The target is a phosphopantetheine-binding protein from Crossiella.

Target sequence: MKHSCDPASVRAAFAAALGRDDFLDEESFFRVGGHSLLAVRVMKSISAAVGARLPVKLLFDHPSVVELSQAIENQLSAAGARP

Starting antibody Fv, numbered sequentially along each chain: VH: QVQLQQSGPELVKPGVSVKISCKASGYTFTLHSMYWVKQRPGQGLEWIGWIFPGPGNTKYNEKFKGKATLTADTSSSTASMQLSSLTSEDSAVYFCARLDYSYRNYWGQGTSVTVSS VL: DIVLTQSPASLAVSLGQRATISCRASESKNLRSIRAMNWYQQKPGQPPKLLIYRASTLASGIPARFSGSGSRTDFTLTINPVEADDVATYYCQQRQQDPETFGSGTKLEIK

Backbone model:
């Protein structure tokens, strides 16, 4: 069965980096207090959780929980990666 | 299993303070905000504020600034709310809750506070 | 503050029929289209129970006879068919703008 990137896991990584969780899944990480150093921490955490190295560029290009989880899923599917 | 266990009922006189506790289990306490909600009999629900226990960040409904103080003890996974200078308007049931924007909600059982003359 | 006005304040519905509860958000200069609208069921002596989140998403473990709809400032909870276990008070909640606010409540009874 194809494993999807769980939006809840992405959201938890955002919240841990931001020190708050009162943001919508559609809001940009960078509009709710995120910056490039925190983005590195987020993507490191998610990469570890999914068992694949994910480029930090994904968060810059897809900066919300909704967008990033979909982009990660697309990347994992395109690479043929298995968790 | 996520559980939020609140402290027992309080019957107090006006002018004193009370502290309500909420012990969390079944999840990583430091990664989720703990919300506090007030419900007076026959009236709706009011958001008091939240605490994010890891860094200790808080946000308050302006109506409750100066009335409520939110704290968290990460070693015991316990969130607390202190209500100061109690009046009859503070008589209510108070809930702690984990209210994830994209997930399930988890609520404590409620703590009744009765301020009697 | 965004005021959520529920209507009706109470309703009585026969078993097996449809119940419809409305939640309308007040206008505000800074009001955006509300996406973070929740619905709760509350029975006496219990905490609220989440039914619907993000206006229309059914919460885990909630029967499909509950549904949510609406957008911007007008939202609806539908219960179809109504069962005896649905006797409760229902609240909407917006979580989009601070302070978060709850609706005035709608009491559902079986007639």

Nothing here is measured; every structure and effect on binding is a model's prediction.

## Round 1

Q: VH W50 rests against target R20 and D22, VH Y101 against target R11, D22, F23 and L24, and VH Y103 hydrogen-bonds to the target's A8 backbone. How do VH W50E, Y101F and Y103L together affect affinity?

A: Predicted affinity decreases, so the starting design remains the reference, on which each variant is built. The variant cannot be placed reliably. Glutamate near the acidic target D22 may be unfavorable, but no single change can be blamed.

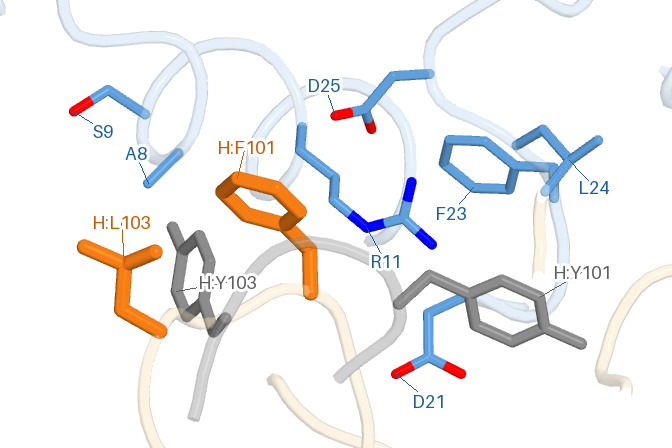
VH Y101F and Y103L overlaid on the reference pose near target A8, R11, F23 and L24, with old side chains gray, new ones orange and target residues blue. Throughout, dashed lines are the polar contacts of just the one model drawn; only those that persist from model to model count as bonds in the text.

## Round 2

Q: VH L31 grazes target A16, and VH Y35 just reaches target D21 and D22. Does the VH L31Y, Y35D variant enhance binding?

A: No, predicted binding falls sharply, and the reference stands. No dependable structure emerges, though a new aspartate beside two target aspartates would plausibly be repelled.

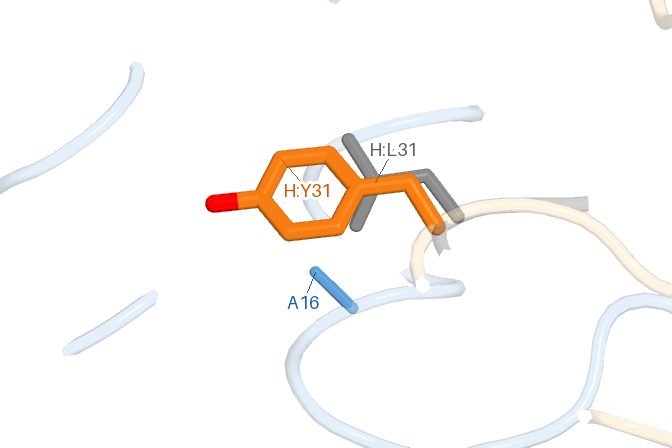
VH L31Y overlaid on the reference pose beside target A16.

## Round 3

Q: VH L31 skims target A16, while VH Y101 and Y103 between them cover target A8, R11 and D22 to L24. Do VH L31Y, Y101N and Y103T improve binding?

A: No, modelled binding is worse, and the changes are dropped. The binding geometry is uncertain; small polar side chains may be unable to replace the surface of two aromatic rings.

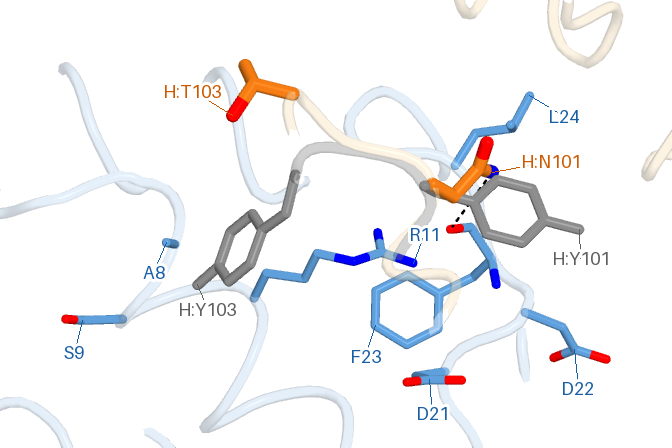
VH Y101N and Y103T with target A8, R11 and D22 to L24.

## Round 4

Q: VH S102 hydrogen-bonds to target D25, VH Y103 contacts target A8, and VL R35 brushes target L24 and E26. Is VH S102H and Y103L with VL R35N affinity-enhancing, affinity-reducing or neutral?

A: Neutral in the prediction, so the reference stays. VH H102 lies against target L24 and D25 and bonds to the D25 backbone, while VH L103 and VL N35 make no lasting contact. Gains may offset losses, or these contacts may matter little.

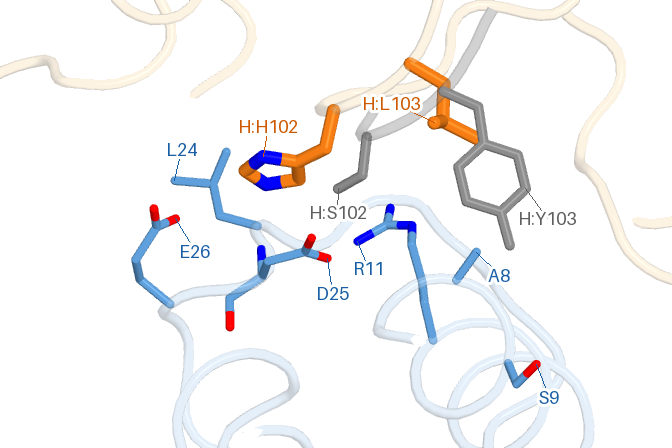
VH S102H and Y103L with target A8, L24 and D25.

## Round 5

Q: VH L31 and P55 lightly touch target A16 and G19 respectively, and VL D98 sits near the like-charged target D22. What do VH L31H, VH P55K and VL D98Y do to affinity?

A: Predicted affinity increases greatly, making this the reference. VH H31 nestles against target A12 and A16, and VH K55 meets target G19 and hydrogen-bonds to the A17 backbone. VL Y98 touches and hydrogen-bonds to target D22, which loses its salt bridge to VH K59. Relieved repulsion and fuller coverage of the helix end probably help, in unknown shares.

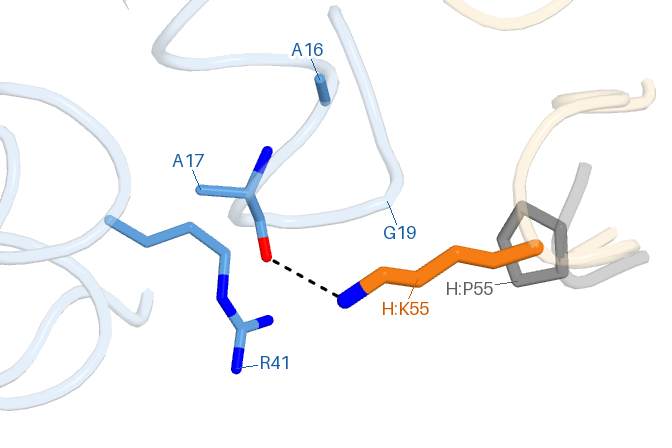
VH P55K with target A16, A17, G19 and R41.

## Round 6

Q: VH H31 and K55 hold the end of the target helix, and VL R54 forms a salt bridge with target E26. Does combining VH H31R, VH K55S and VL R54Y enhance binding?

A: No, it reduces computed binding and is set aside. VH R31 adds hydrogen bonds to target A12 and S45, VH S55 bonds to the backbone of target G19 instead of A17, and VL Y54 bonds to target D25 and E26. These bonds may not repay the lost salt bridge and A17 contact.

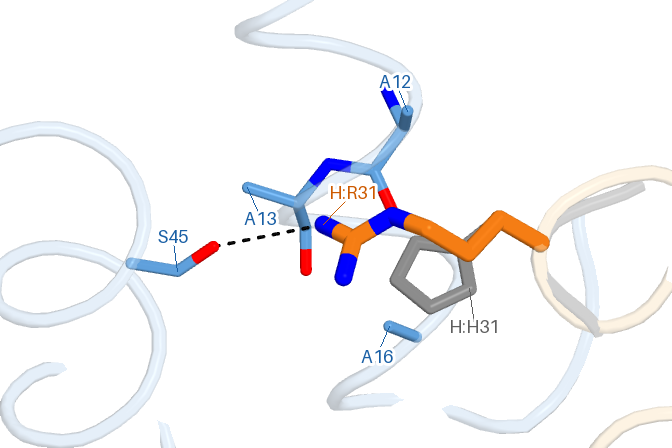
VH H31R with target A12, A16 and S45.

## Round 7

Q: VH F52 covers target A15, A16, G19 and R20, VH Y101 leans on target D22 and L24, and VL Y98 bonds to that D22. Do VH F52Q, VH Y101M and VL Y98R improve binding?

A: No, predicted binding is far worse, and the reference is kept. The model finds no convincing arrangement. Trading three rings for flexible chains likely removes much of the shape that fits the target.

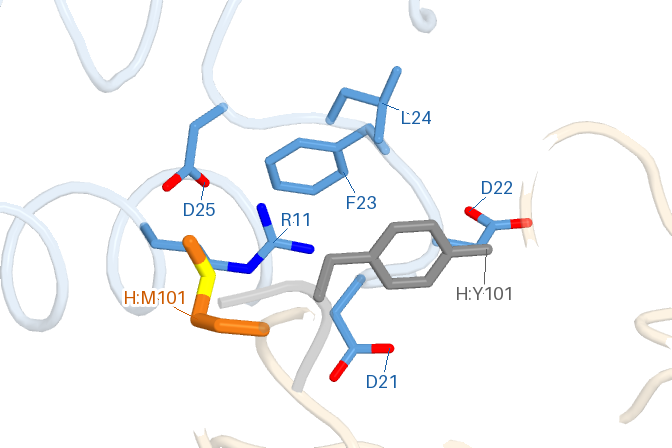
VH Y101M overlaid on the reference pose near target R11 and D21 to D25.

## Round 8

Q: VH K55 contacts target A17 and G19, and VH Y101 contacts target D22 and L24. How would you classify the effect of VH K55R with Y101K on affinity?

A: Affinity-reducing, as modelled, so neither is adopted. VH R55 keeps the lysine's contacts, and VH K101 runs along target D22 to L24, bonding to the D22 backbone. The contacts do not explain the decline, though lysine may be costlier to bury than a ring.

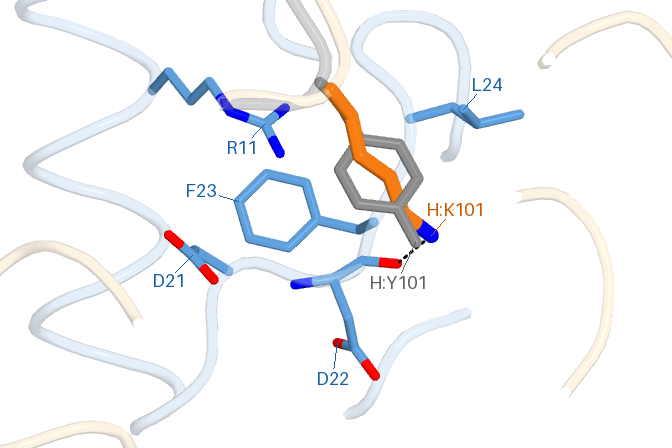
VH Y101K with target D22, F23 and L24.

## Round 9

Q: VL N30 has no stable target contact, and VL A36 only just reaches target L24. What is the effect of VL N30D and A36L on affinity?

A: Computed affinity increases, and both changes enter the reference. VL L36 sits against target L24, VH Y101 picks up target F23, and VL D30 stays out of contact. The hydrophobic meeting of two leucines is the likeliest reason, although it is not tested alone.

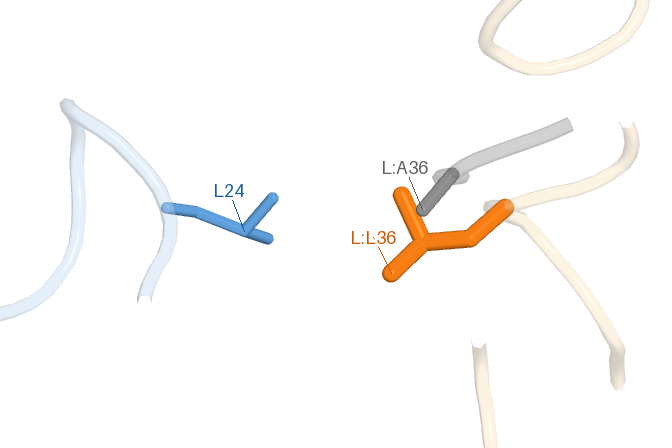
VL A36L with target L24.

## Round 10

Q: VH F52 spans target A15, A16 and G19 to D21, and VL R54 pairs with target E26. Does the VH F52Y, VL R54L variant enhance binding?

A: No, it greatly reduces predicted binding and is discarded. Without a trustworthy structure, the reasons are tentative: the added hydroxyl may not fit against the target, and leucine cannot form the salt bridge.

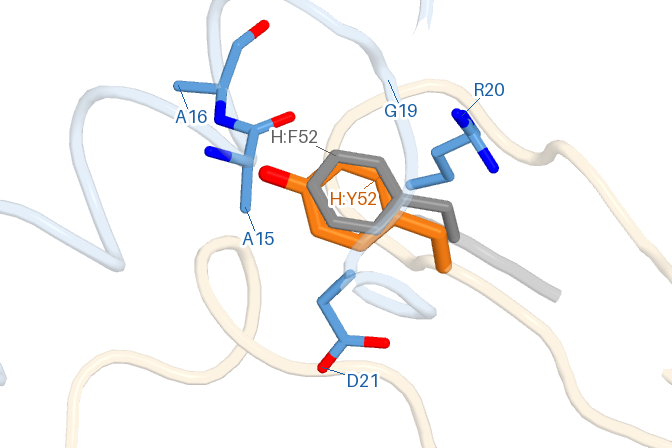
VH F52Y with target A15, A16 and G19 to D21.

## Round 11

Q: VL K29, L31 and E100 all lack a consistent contact with the target. Do VL K29V, L31R and E100L improve binding?

A: Yes, predicted binding improves, and this becomes the reference. VL R31 forms a salt bridge with target E27, and VL I34 now settles against target L24 and E26. VL V29 and L100 remain unengaged. A positive charge facing this acidic loop plausibly helps, though the other changes may act indirectly.

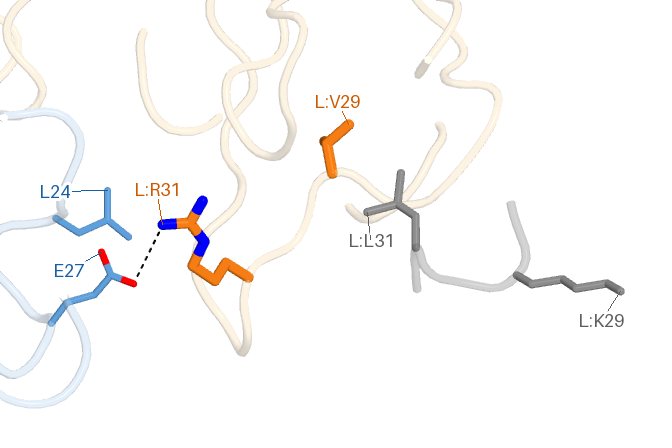
VL L31R and K29V near target L24 and E27, with the earlier binder overlaid on the new pose.

## Round 12

Q: VH H31 touches target A12 and A16, VH N57 bonds to the target's G19 backbone, and VL L36 meets target L24. Is VH H31I and N57S with VL L36W affinity-enhancing, affinity-reducing or neutral?

A: Affinity-reducing, by prediction, so the reference holds. VH I31 touches only target A12, while VH S57 and VL W36 keep their predecessors' contacts. Target E26 loses both VL I34 and its salt bridge with VL R54, perhaps because the bulky tryptophan displaces its neighbors.

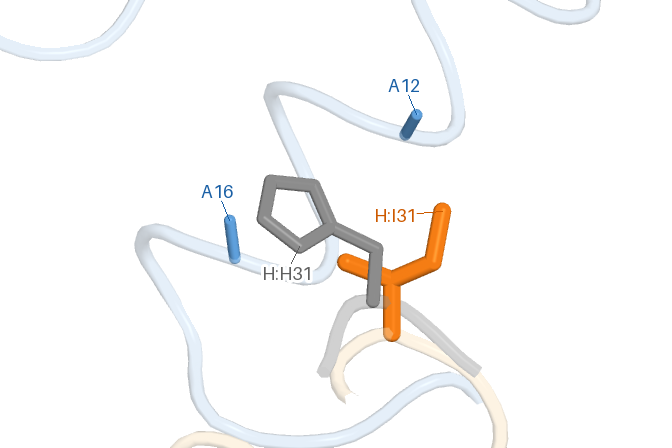
VH H31I with target A12 and A16.

## Round 13

Q: VH S33 hydrogen-bonds to target D21 through backbone and side chain, VL I34 touches target L24 and E26, and VL L36 shares that L24. How do VH S33T, VL I34T and VL L36V affect affinity?

A: Expected affinity decreases steeply, and none is retained. VH T33 keeps the bonds, and VL T34 and V36 still reach target L24, but T34 loses target E26. VL R31 and R32 even gain polar contacts. The contacts hardly explain so large a drop; crowding near target D21 or thinner cover of L24 may contribute.

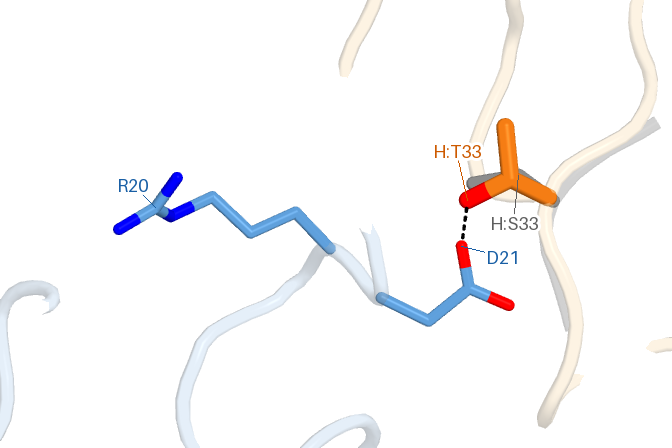
VH S33T with target R20 and D21.

## Round 14

Q: VH K55 bonds to the target's A17 backbone, VL R54 pairs with target E26, and VL Y98 bonds to target D22. Does the VH K55E, VL R54K, VL Y98F variant enhance binding?

A: No, modelled binding is much weaker, leaving the reference unchanged. VL K54 keeps the salt bridge, and VH E55 and VL F98 still touch target G19 and D22 respectively, but both lose their hydrogen bonds. Losing these donors while adding negative charge near an acidic surface probably accounts for the fall.

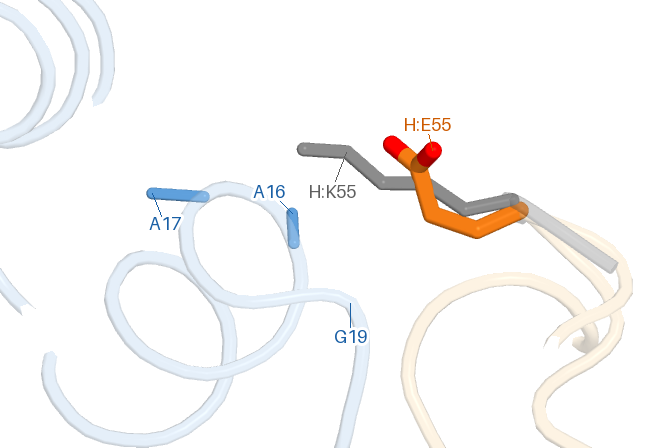
VH K55E with target A16, A17 and G19.

## Round 15

Q: VH W50 lies against target R20, and VH Y103 now has no persistent contact. Do VH W50R and Y103R improve binding?

A: No, predicted binding worsens, and the reference stays. VH R50 forms a salt bridge with target D22, while VH R103 finds no partner. VH F52 exchanges target A16 for D21, and VH K55 loses its bond to target A17. The new charge pair may come at the cost of the fit around the helix end.

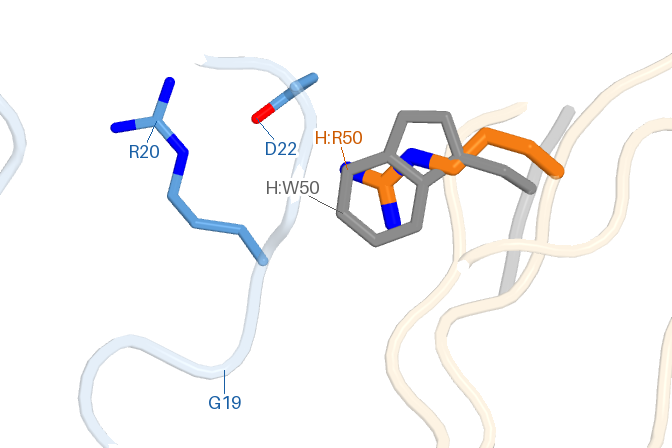
VH W50R with target G19, R20 and D22.

## What the target wants

The best design is the reference from round 11, predicted to bind far better than the start. It carries VH L31H and P55K, with VL K29V, N30D, L31R, A36L, D98Y and E100L.

Final sequence: VH: QVQLQQSGPELVKPGVSVKISCKASGYTFTHHSMYWVKQRPGQGLEWIGWIFPGKGNTKYNEKFKGKATLTADTSSSTASMQLSSLTSEDSAVYFCARLDYSYRNYWGQGTSVTVSS VL: DIVLTQSPASLAVSLGQRATISCRASESVDRRSIRLMNWYQQKPGQPPKLLIYRASTLASGIPARFSGSGSRTDFTLTINPVEADDVATYYCQQRQQYPLTFGSGTKLEIK

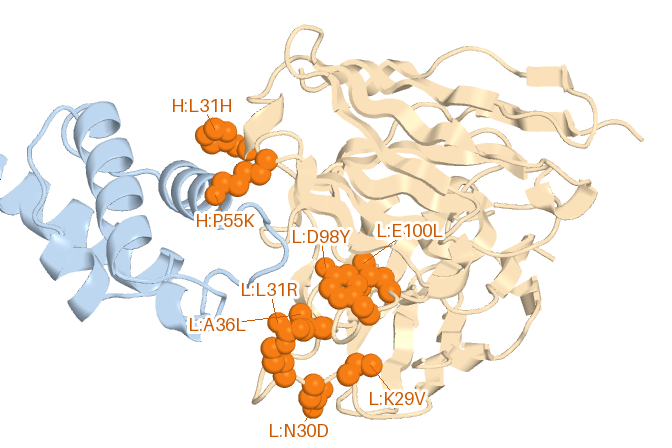
The final complex, with the target pale blue, the binder pale orange and side chains that differ from the start as orange spheres.

At the target's helix end and the turn after it, A12 to D21, the predictions favor rings at VH H31, W50 and F52, donors to the target backbone at VH K55 and N57, and a small hydroxyl residue at VH S33 for target D21.

Along the acidic loop, they favor tyrosines at VH 101 and VL 98 around target D22, hydrophobic VL I34 and L36 over target L24, and positive charges at VL R54 and R31 for target E26 and E27.

They disfavor variants that put acidic residues at VH 35, 50 or 55, replace the central aromatic rings, or make VL L36 smaller or much bulkier. Extra hydrogen bonds or salt bridges alone do not ensure better predicted binding. Because every round combines changes, each preference at a single position remains an inference.